Engineer: The target is the TNase-like domain-containing protein from Abyssogena phaseoliformis symbiont OG214.

Target sequence: MQMRIAGIDTPEIRQKCSKTKFQVIDCGRLSKNYLKQTLQNLPGELLIEPIGIDHYNRVLVRVYKGGVNIGKLMVEVGMAFSYKDTYRKEEELAKEDKSGFWDFYTPPIEPYKWRKKYK

Starting minibinder: SPREVYREIKRAIREKGLRSGERFLELIELILNSSISGKEKARILLFFFNAAPKKVRELIGPLFRKLQDVLRQ

Co-folded model of the target and the binder:
Amino acid sequence: MQMRIAGIDTPEIRQKCSKTKFQVIDCGRLSKNYLKQTLQNLPGELLIEPIGIDHYNRVLVRVYKGGVNIGKLMVEVGMAFSYKDTYRKEEELAKEDKSGFWDFYTPPIEPYKWRKKYK
Amino acid sequence: SPREVYREIKRAIREKGLRSGERFLELIELILNSSISGKEKARILLFFFNAAPKKVRELIGPLFRKLQDVLRQ
Repeated sequence: MQMRIAGIDTPEIRQKCSKTKFQVIDCGRLSKNYLKQTLQNLPGELLIEPIGIDHYNRVLVRVYKGGVNIGKLMVEVGMAFSYKDTYRKEEELAKEDKSGFWDFYTPPIEPYKWRKKYK
Repeated sequence: SPREVYREIKRAIREKGLRSGERFLELIELILNSSISGKEKARILLFFFNAAPKKVRELIGPLFRKLQDVLRQ
């Protein structure tokens, strides 16, 4: 069973970005590793709340750790994009403040655009 | 005390009007209120600080180091 955090879109596992002018990295792995570490580091209970199934038969979930909405946090810290308007305000603020990969020389492009080009 | 340093950090962020710093303040409060050791609090807060917005990190760097030192005592 595959799960997808509702309201966010993260760079694909093979999606690259340029952290510096001379350093290309795997932004999908960066985001995935940040999510894992966040869940490991936050105190409190893990709550996984199923809310539906997407087009690819993945279970859409809201994830909370110690009461913190993890999807919202990922967008706020610049490790995920908002899916449509769900966290649009948070994404805009993260860009303005150069949070996470928004501080990179070349941030990742929107994952849905990347998928259209490279799928 | 860690709470006194936290209040200084909160004041600095809010006086500067850095809305993106509010999430980091919430994380500090959540972690300070937890029952884990001061050394673990310091480690976890460093993890979140390194992902905090650049403007926040630059504004509160010295105060955050003070918070780290107090937590490790």

Analyst: Every structure and binding outcome here is a computational prediction, not an assay result.

Engineer: In binder helix 2, Ser20 touches the target's Leu93 and hydrogen-bonds to Asp97, while Leu27 grazes its Leu42 and Leu73. Does Ser20→Thr + Leu27→Ile leave affinity intact?

Analyst: Yes, predicted affinity is about the same, so the starting design remains the current lead. Thr20 keeps the hydroxyl and its hydrogen bond, and Ile27 settles against Leu42. Both mutations preserve the original chemistry, which may explain the tie.

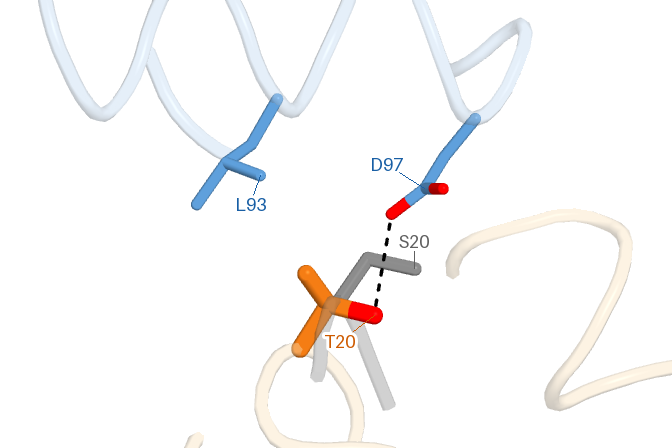
Ser20→Thr beside target Leu93 and Asp97, with the old side chain gray, the new one orange and target residues blue. Only one of the repeated predictions is pictured each time, with dashes for its possible hydrogen bonds; the text counts only contacts that most of the models share.

Engineer: In binder helix 3, Ile44 touches the target's Asn41, and Phe47 lies across Tyr34, Gln37, Thr38 and Asn41. Does the Ile44→Lys + Phe47→Ile mutant bind less well than the current lead?

Analyst: No, about as well in the prediction, and the lead stands. Ile47 reaches only Asn41, but Lys44 adds a hydrogen bond to that residue, perhaps offsetting the lost aromatic surface.

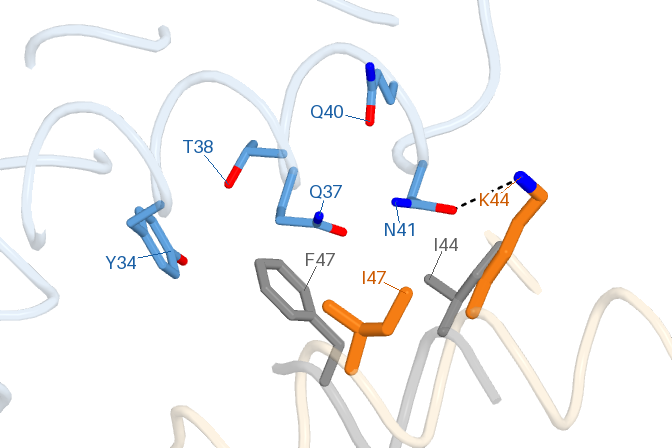
Ile44→Lys + Phe47→Ile near target Tyr34, Gln37, Thr38 and Asn41.

Engineer: Binder Ser20 bonds to target Asp97 beside Leu93. Arg23, also in helix 2, rests on target Leu73 and forms a salt bridge with Glu76. Rate Ser20→Asn + Arg23→His: helps, hurts, or neutral?

Analyst: It hurts predicted binding badly. Asn20 still bonds to Asp97 but leaves Leu93, and His23 touches Glu76 without the salt bridge or the Leu73 contact. Losing both leucines may matter, though neither mutation can be blamed alone.

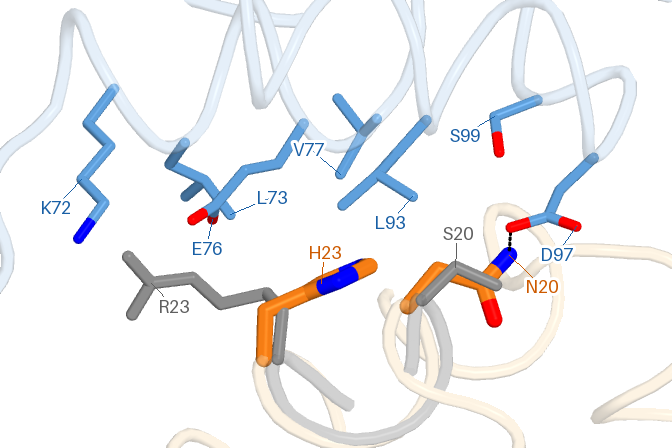
Ser20→Asn + Arg23→His near target Leu73, Glu76, Leu93 and Asp97.

Engineer: Binder Glu8 in helix 1 and Glu26 in helix 2 have no lasting contact with the target. Does Glu8→Ala + Glu26→Gln reduce affinity?

Analyst: No, predicted affinity increases, and this becomes the current lead. Neither new residue engages the target. Binder Ala51 gains target Val77, while Ser20 keeps only its hydrogen bond. Those contacts hardly explain the gain; removing negative charge might suit the target's acidic Glu76 and Asp97.

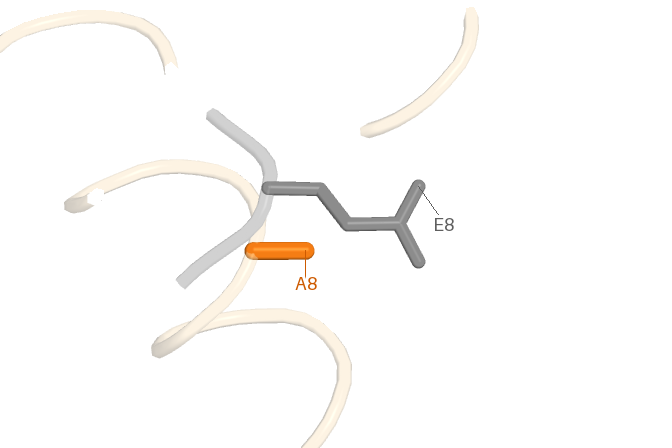
Glu8→Ala, with no target residue close enough to draw.

Engineer: Binder Arg23 pairs with target Glu76 and touches Leu73, but sits near the like-charged Lys72. Leu30, further along helix 2, touches target Pro43. If we make Arg23→Tyr + Leu30→Gly, do we lose affinity?

Analyst: No, predicted affinity is kept, and the lead is unchanged. Gly30 loses Pro43, while Tyr23 covers Leu73, Glu76 and Val77, and binder Lys55 gains a salt bridge to Asp97. The ring's packing may help make up for what is lost.

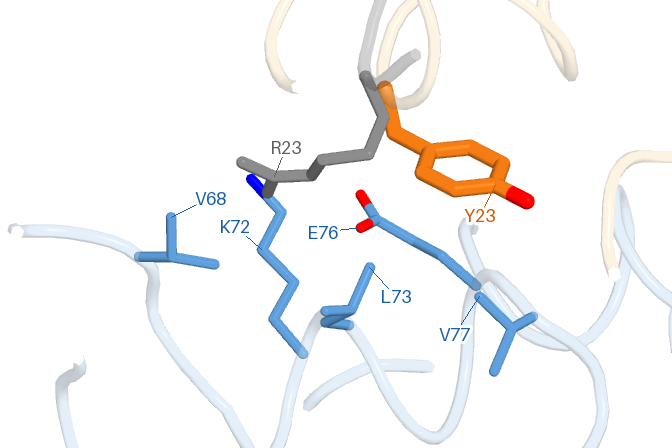
Arg23→Tyr beside target Lys72, Leu73, Glu76 and Val77.

Engineer: Binder Ser34, in a loop, touches target Pro43, and Phe48 in helix 3 sits on target Thr38 and Leu42. Does Ser34→Met + Phe48→Ser help or hurt?

Analyst: It hurts the prediction severely, leaving no reliable binding arrangement from which to read contacts. Replacing a large hydrophobic ring with a small polar group plausibly removes an anchor, although Met34 could contribute.

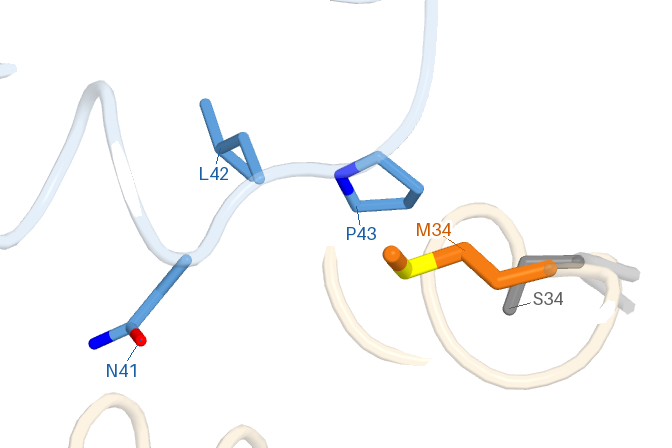
Ser34→Met, laid onto the earlier design's pose, near target Asn41, Leu42 and Pro43.

Engineer: Binder Arg23 meets target Leu73 and Glu76, and Phe48 covers Thr38 and Leu42. Is affinity intact after Arg23→Lys + Phe48→Met?

Analyst: No, predicted affinity drops sharply. Lys23 retains Leu73 and the salt bridge, whereas Met48 holds Leu42 but loses Thr38. That casts suspicion on position 48, where a flexible chain may substitute poorly for a flat ring.

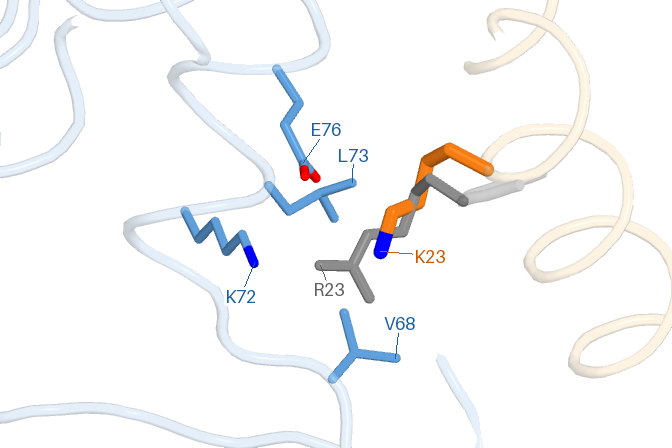
Arg23→Lys near target Lys72, Leu73 and Glu76.

Engineer: Binder Ser20 hydrogen-bonds to target Asp97, and Arg43 in helix 3 to target Asn41. Does Ser20→Lys + Arg43→Asp bind less well than the current lead?

Analyst: Yes, it is predicted to bind less well. Lys20 forms a salt bridge with Asp97, but the short Asp43 no longer reaches the target. An exposed salt bridge may be worth too little to offset that loss and the new acidic group.

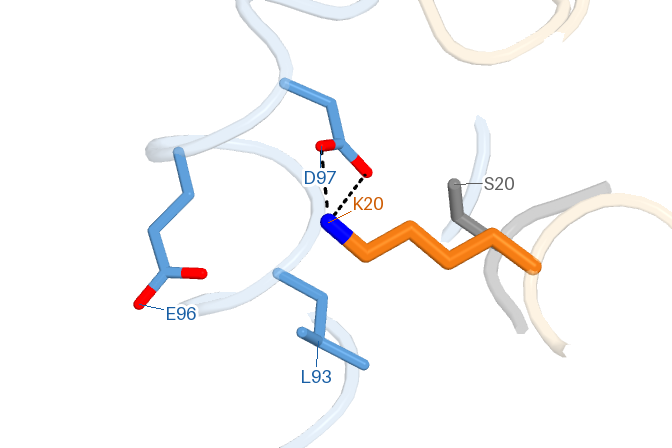
Ser20→Lys beside target Leu93, Glu96 and Asp97.

Engineer: In the current lead, Ser20 bonds to target Asp97, and Leu27 only brushes Leu42, Val68 and Leu73. How do you rate Ser20→Thr + Leu27→Ile on this background?

Analyst: It helps predicted binding and becomes the current lead. Thr20 trades the hydrogen bond for contact with Leu93, and Ile27 rests on Leu42. Binder Gln26 gains target Val68, Leu30 gains Gly66 and Phe48 gains Asn41, though Arg43 loses its hydrogen bond. Closer packing is the likely benefit. This pair was neutral before Ala8 and Gln26, so background appears to matter.

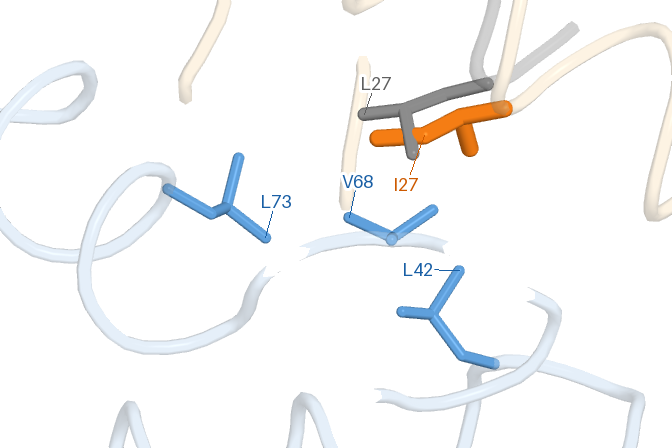
Leu27→Ile beside target Leu42, Val68 and Leu73.

Engineer: Binder Arg23 still meets target Leu73 and Glu76, and Ile27 sits on Leu42. Does Arg23→Ser + Ile27→Leu reduce affinity?

Analyst: Yes, modelled affinity decreases greatly. Ser23 scarcely reaches Glu76 and leaves Leu73, while Leu27 touches Leu42 and Val68. Earlier leads tolerated Leu27, so the likelier culprit is serine, too small to cover this patch.

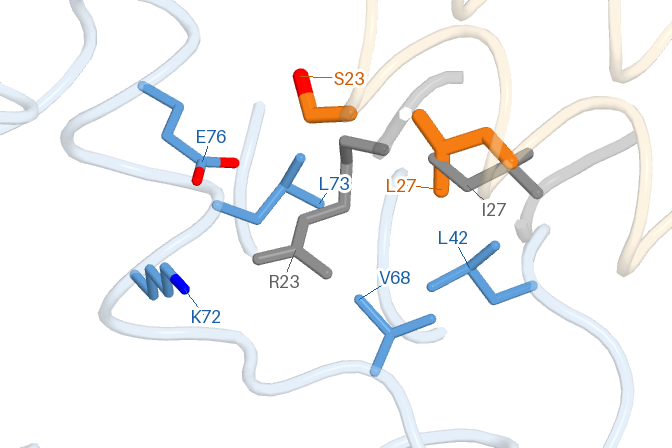
Arg23→Ser + Ile27→Leu near target Leu42, Val68, Leu73 and Glu76.

Engineer: Binder Thr20 touches target Leu93, and Ile27 touches Leu42. Do we lose affinity with Thr20→Gly + Ile27→Phe?

Analyst: Yes, predicted affinity falls steeply. Gly20 loses contact, and glycine tends to destabilize helices. Phe27 spans Leu42, Val68 and Leu73, but binder Gln26 and Leu30 lose Val68 and Gly66, so the ring may push its neighbors away.

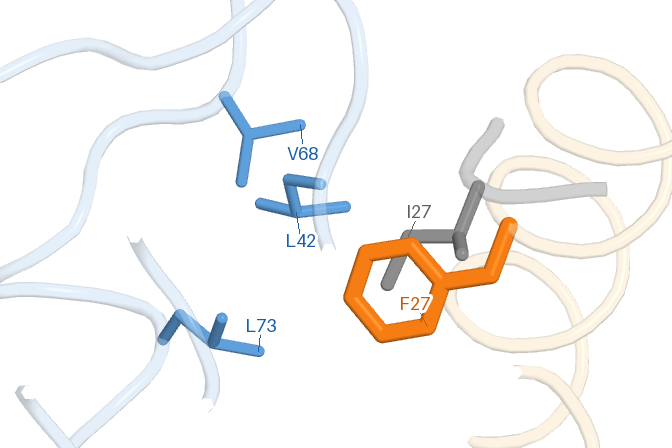
Ile27→Phe beside target Leu42, Val68 and Leu73.

Engineer: Binder Leu30 lies on target Pro43 and Gly66, and Phe48 on Thr38, Asn41 and Leu42. Does Leu30→Ile + Phe48→Ala help or hurt?

Analyst: It hurts predicted binding greatly, and no dependable complex emerges. Alanine probably leaves a hollow where the ring was. Every Phe48 replacement so far accompanies a large loss, though always with a second mutation.

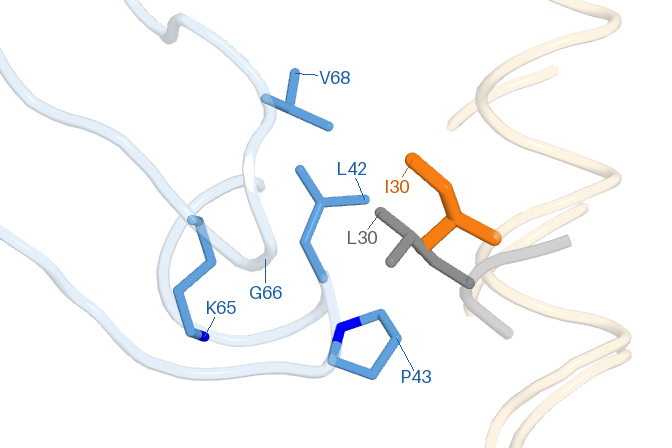
Leu30→Ile near target Pro43, Gly66 and Val68.

Engineer: Binder Leu30 touches target Pro43 and Gly66, and Pro53, in a loop, touches Asp97. Does Leu30→Met + Pro53→Arg leave affinity intact?

Analyst: No, predicted affinity drops. Yet Met30 adds Val68, and Arg53 touches Leu93, forms a salt bridge with Asp97 and bonds to Glu76's backbone. Binder Gln26 loses Val68, but the contacts don't explain the decline. Giving up proline's rigidity might be costly.

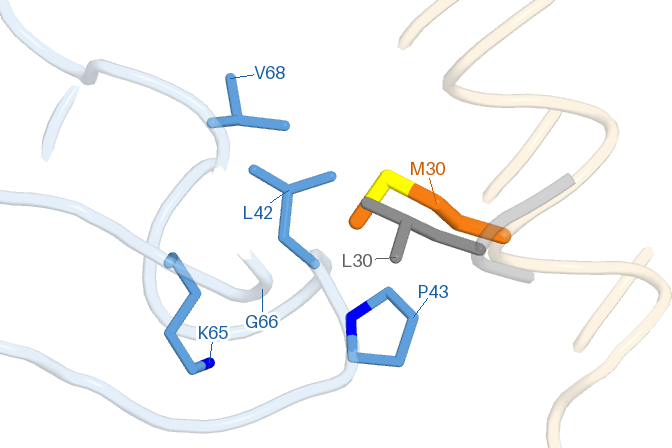
Leu30→Met near target Pro43, Gly66 and Val68.

Engineer: With binder Leu30 on target Pro43 and Gly66, and Ile44 on Asn41, does Leu30→Val + Ile44→Gln bind less well than the current lead?

Analyst: Yes, less well in the prediction. Both new residues keep the same partners, so the contacts offer no clear cause. The pair may simply bury less hydrophobic surface.

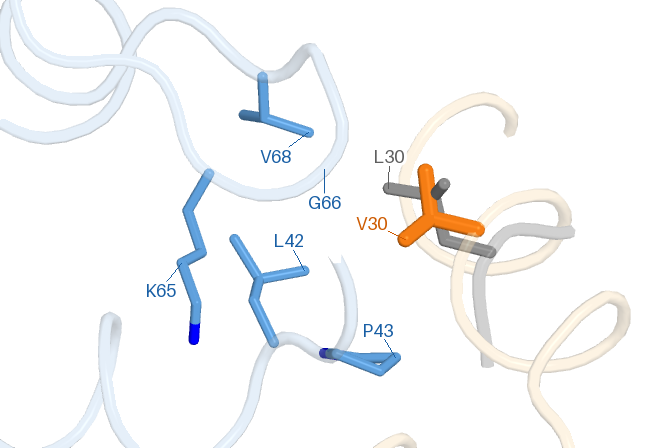
Leu30→Val near target Pro43 and Gly66.

Engineer: Binder Arg23 meets target Leu73 and Glu76, and Ala51 in helix 3 nestles against Tyr34 and Val77. Helps, hurts, or neutral: Arg23→Lys + Ala51→Asp?

Analyst: It hurts predicted binding heavily. Lys23 shifts to Val77 and Glu76's backbone without a salt bridge, Asp51 keeps only Tyr34, and binder Ile27 loses Leu42. A carboxylate probably fits poorly in that nonpolar spot, but lysine may share the blame.

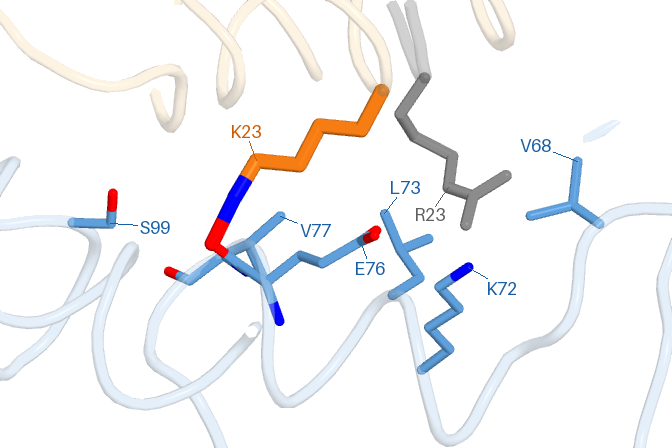
Arg23→Lys near target Leu73, Glu76 and Val77.

Engineer: Binder Arg23 touches target Leu73 and pairs with Glu76 close to Lys72, while Ala52, in a loop, has no stable target contact. Does Arg23→His + Ala52→Leu reduce affinity?

Analyst: No, predicted affinity increases, making this the current lead. His23 lies on Leu73 and Val77, giving up both the salt bridge and the nearby repulsion. Binder Arg19 gains Leu93, Thr20 gains Asp97 and Ile27 gains Leu73. Leu52 stays off the target but could steady the binder. Histidine fared badly alongside Asn20, where it missed Leu73, so its value probably depends on its surroundings.

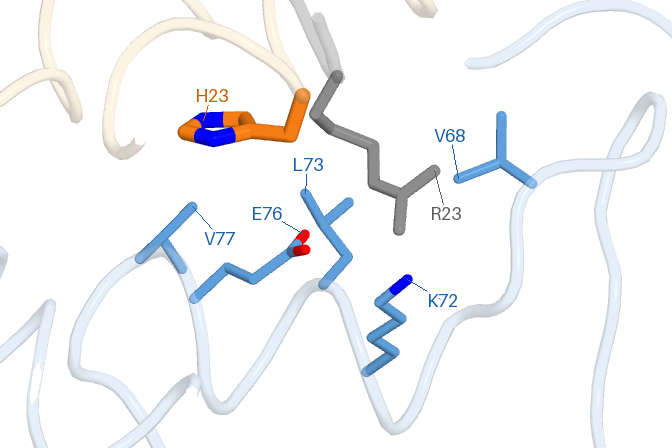
Arg23→His beside target Lys72, Leu73, Glu76 and Val77.

Engineer: Binder Gln26 touches target Val68, and Leu30 touches Pro43 and Gly66. If we make Gln26→Leu + Leu30→Tyr, do we lose affinity?

Analyst: Yes, predicted affinity falls a long way, with no trustworthy placement of the binder. Tyrosine may be too bulky against these target loops, though Leu26 could also be responsible.

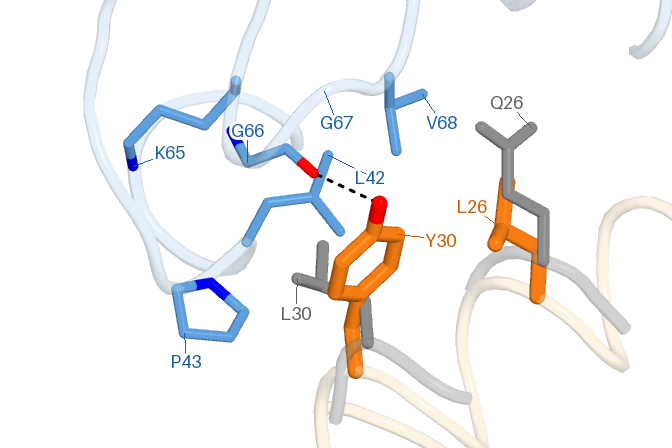
Gln26→Leu + Leu30→Tyr near target Pro43, Gly66 and Val68.

Engineer: Which design is best overall?

Analyst: The one carrying Glu8→Ala + Ser20→Thr + Arg23→His + Glu26→Gln + Leu27→Ile + Ala52→Leu. It is predicted to bind far better than the start, with a confidently modelled interface.

Final sequence: SPREVYRAIKRAIREKGLRTGEHFLQIIELILNSSISGKEKARILLFFFNALPKKVRELIGPLFRKLQDVLRQ

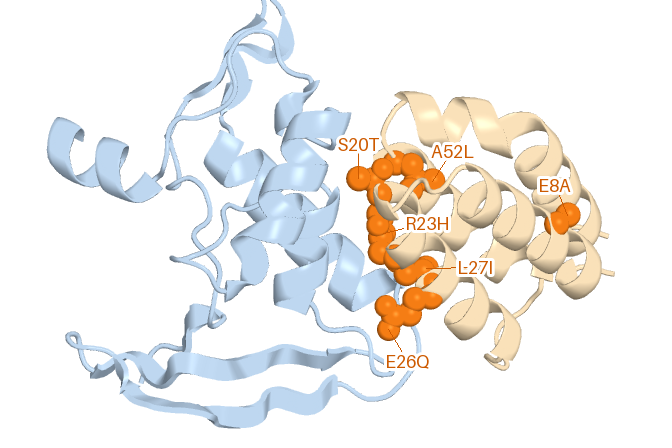
The final complex, target pale blue and binder pale orange, with side chains that differ from the start as orange spheres.

Engineer: What does this target want from a binder?

Analyst: The predictions favor well-fitted packing from helices 2 and 3, with the caveat that every mutation came paired. In binder helix 3, keep aromatic Phe48 over target Thr38, Asn41 and Leu42, and small, nonpolar Ala51 against Tyr34. Positions 44 and 47 appear more tolerant.

In binder helix 2, they favor threonine at 20, packing on target Leu93 and bonding to Asp97, and a side chain at 23 that covers Leu73, with a ring able to replace the salt bridge. Gln26 suits Val68, Ile27 suits Leu42 and Leu73, and Leu30 suits Pro43 and Gly66, although glycine at 30 was tolerated alongside Tyr23.

They disfavor replacing Phe48, shrinking 20 to glycine or 23 to serine, large rings at 27 or 30, and aspartate at 43 or 51. New salt bridges to Asp97 from positions 20 and 53 brought no net gain in predicted binding.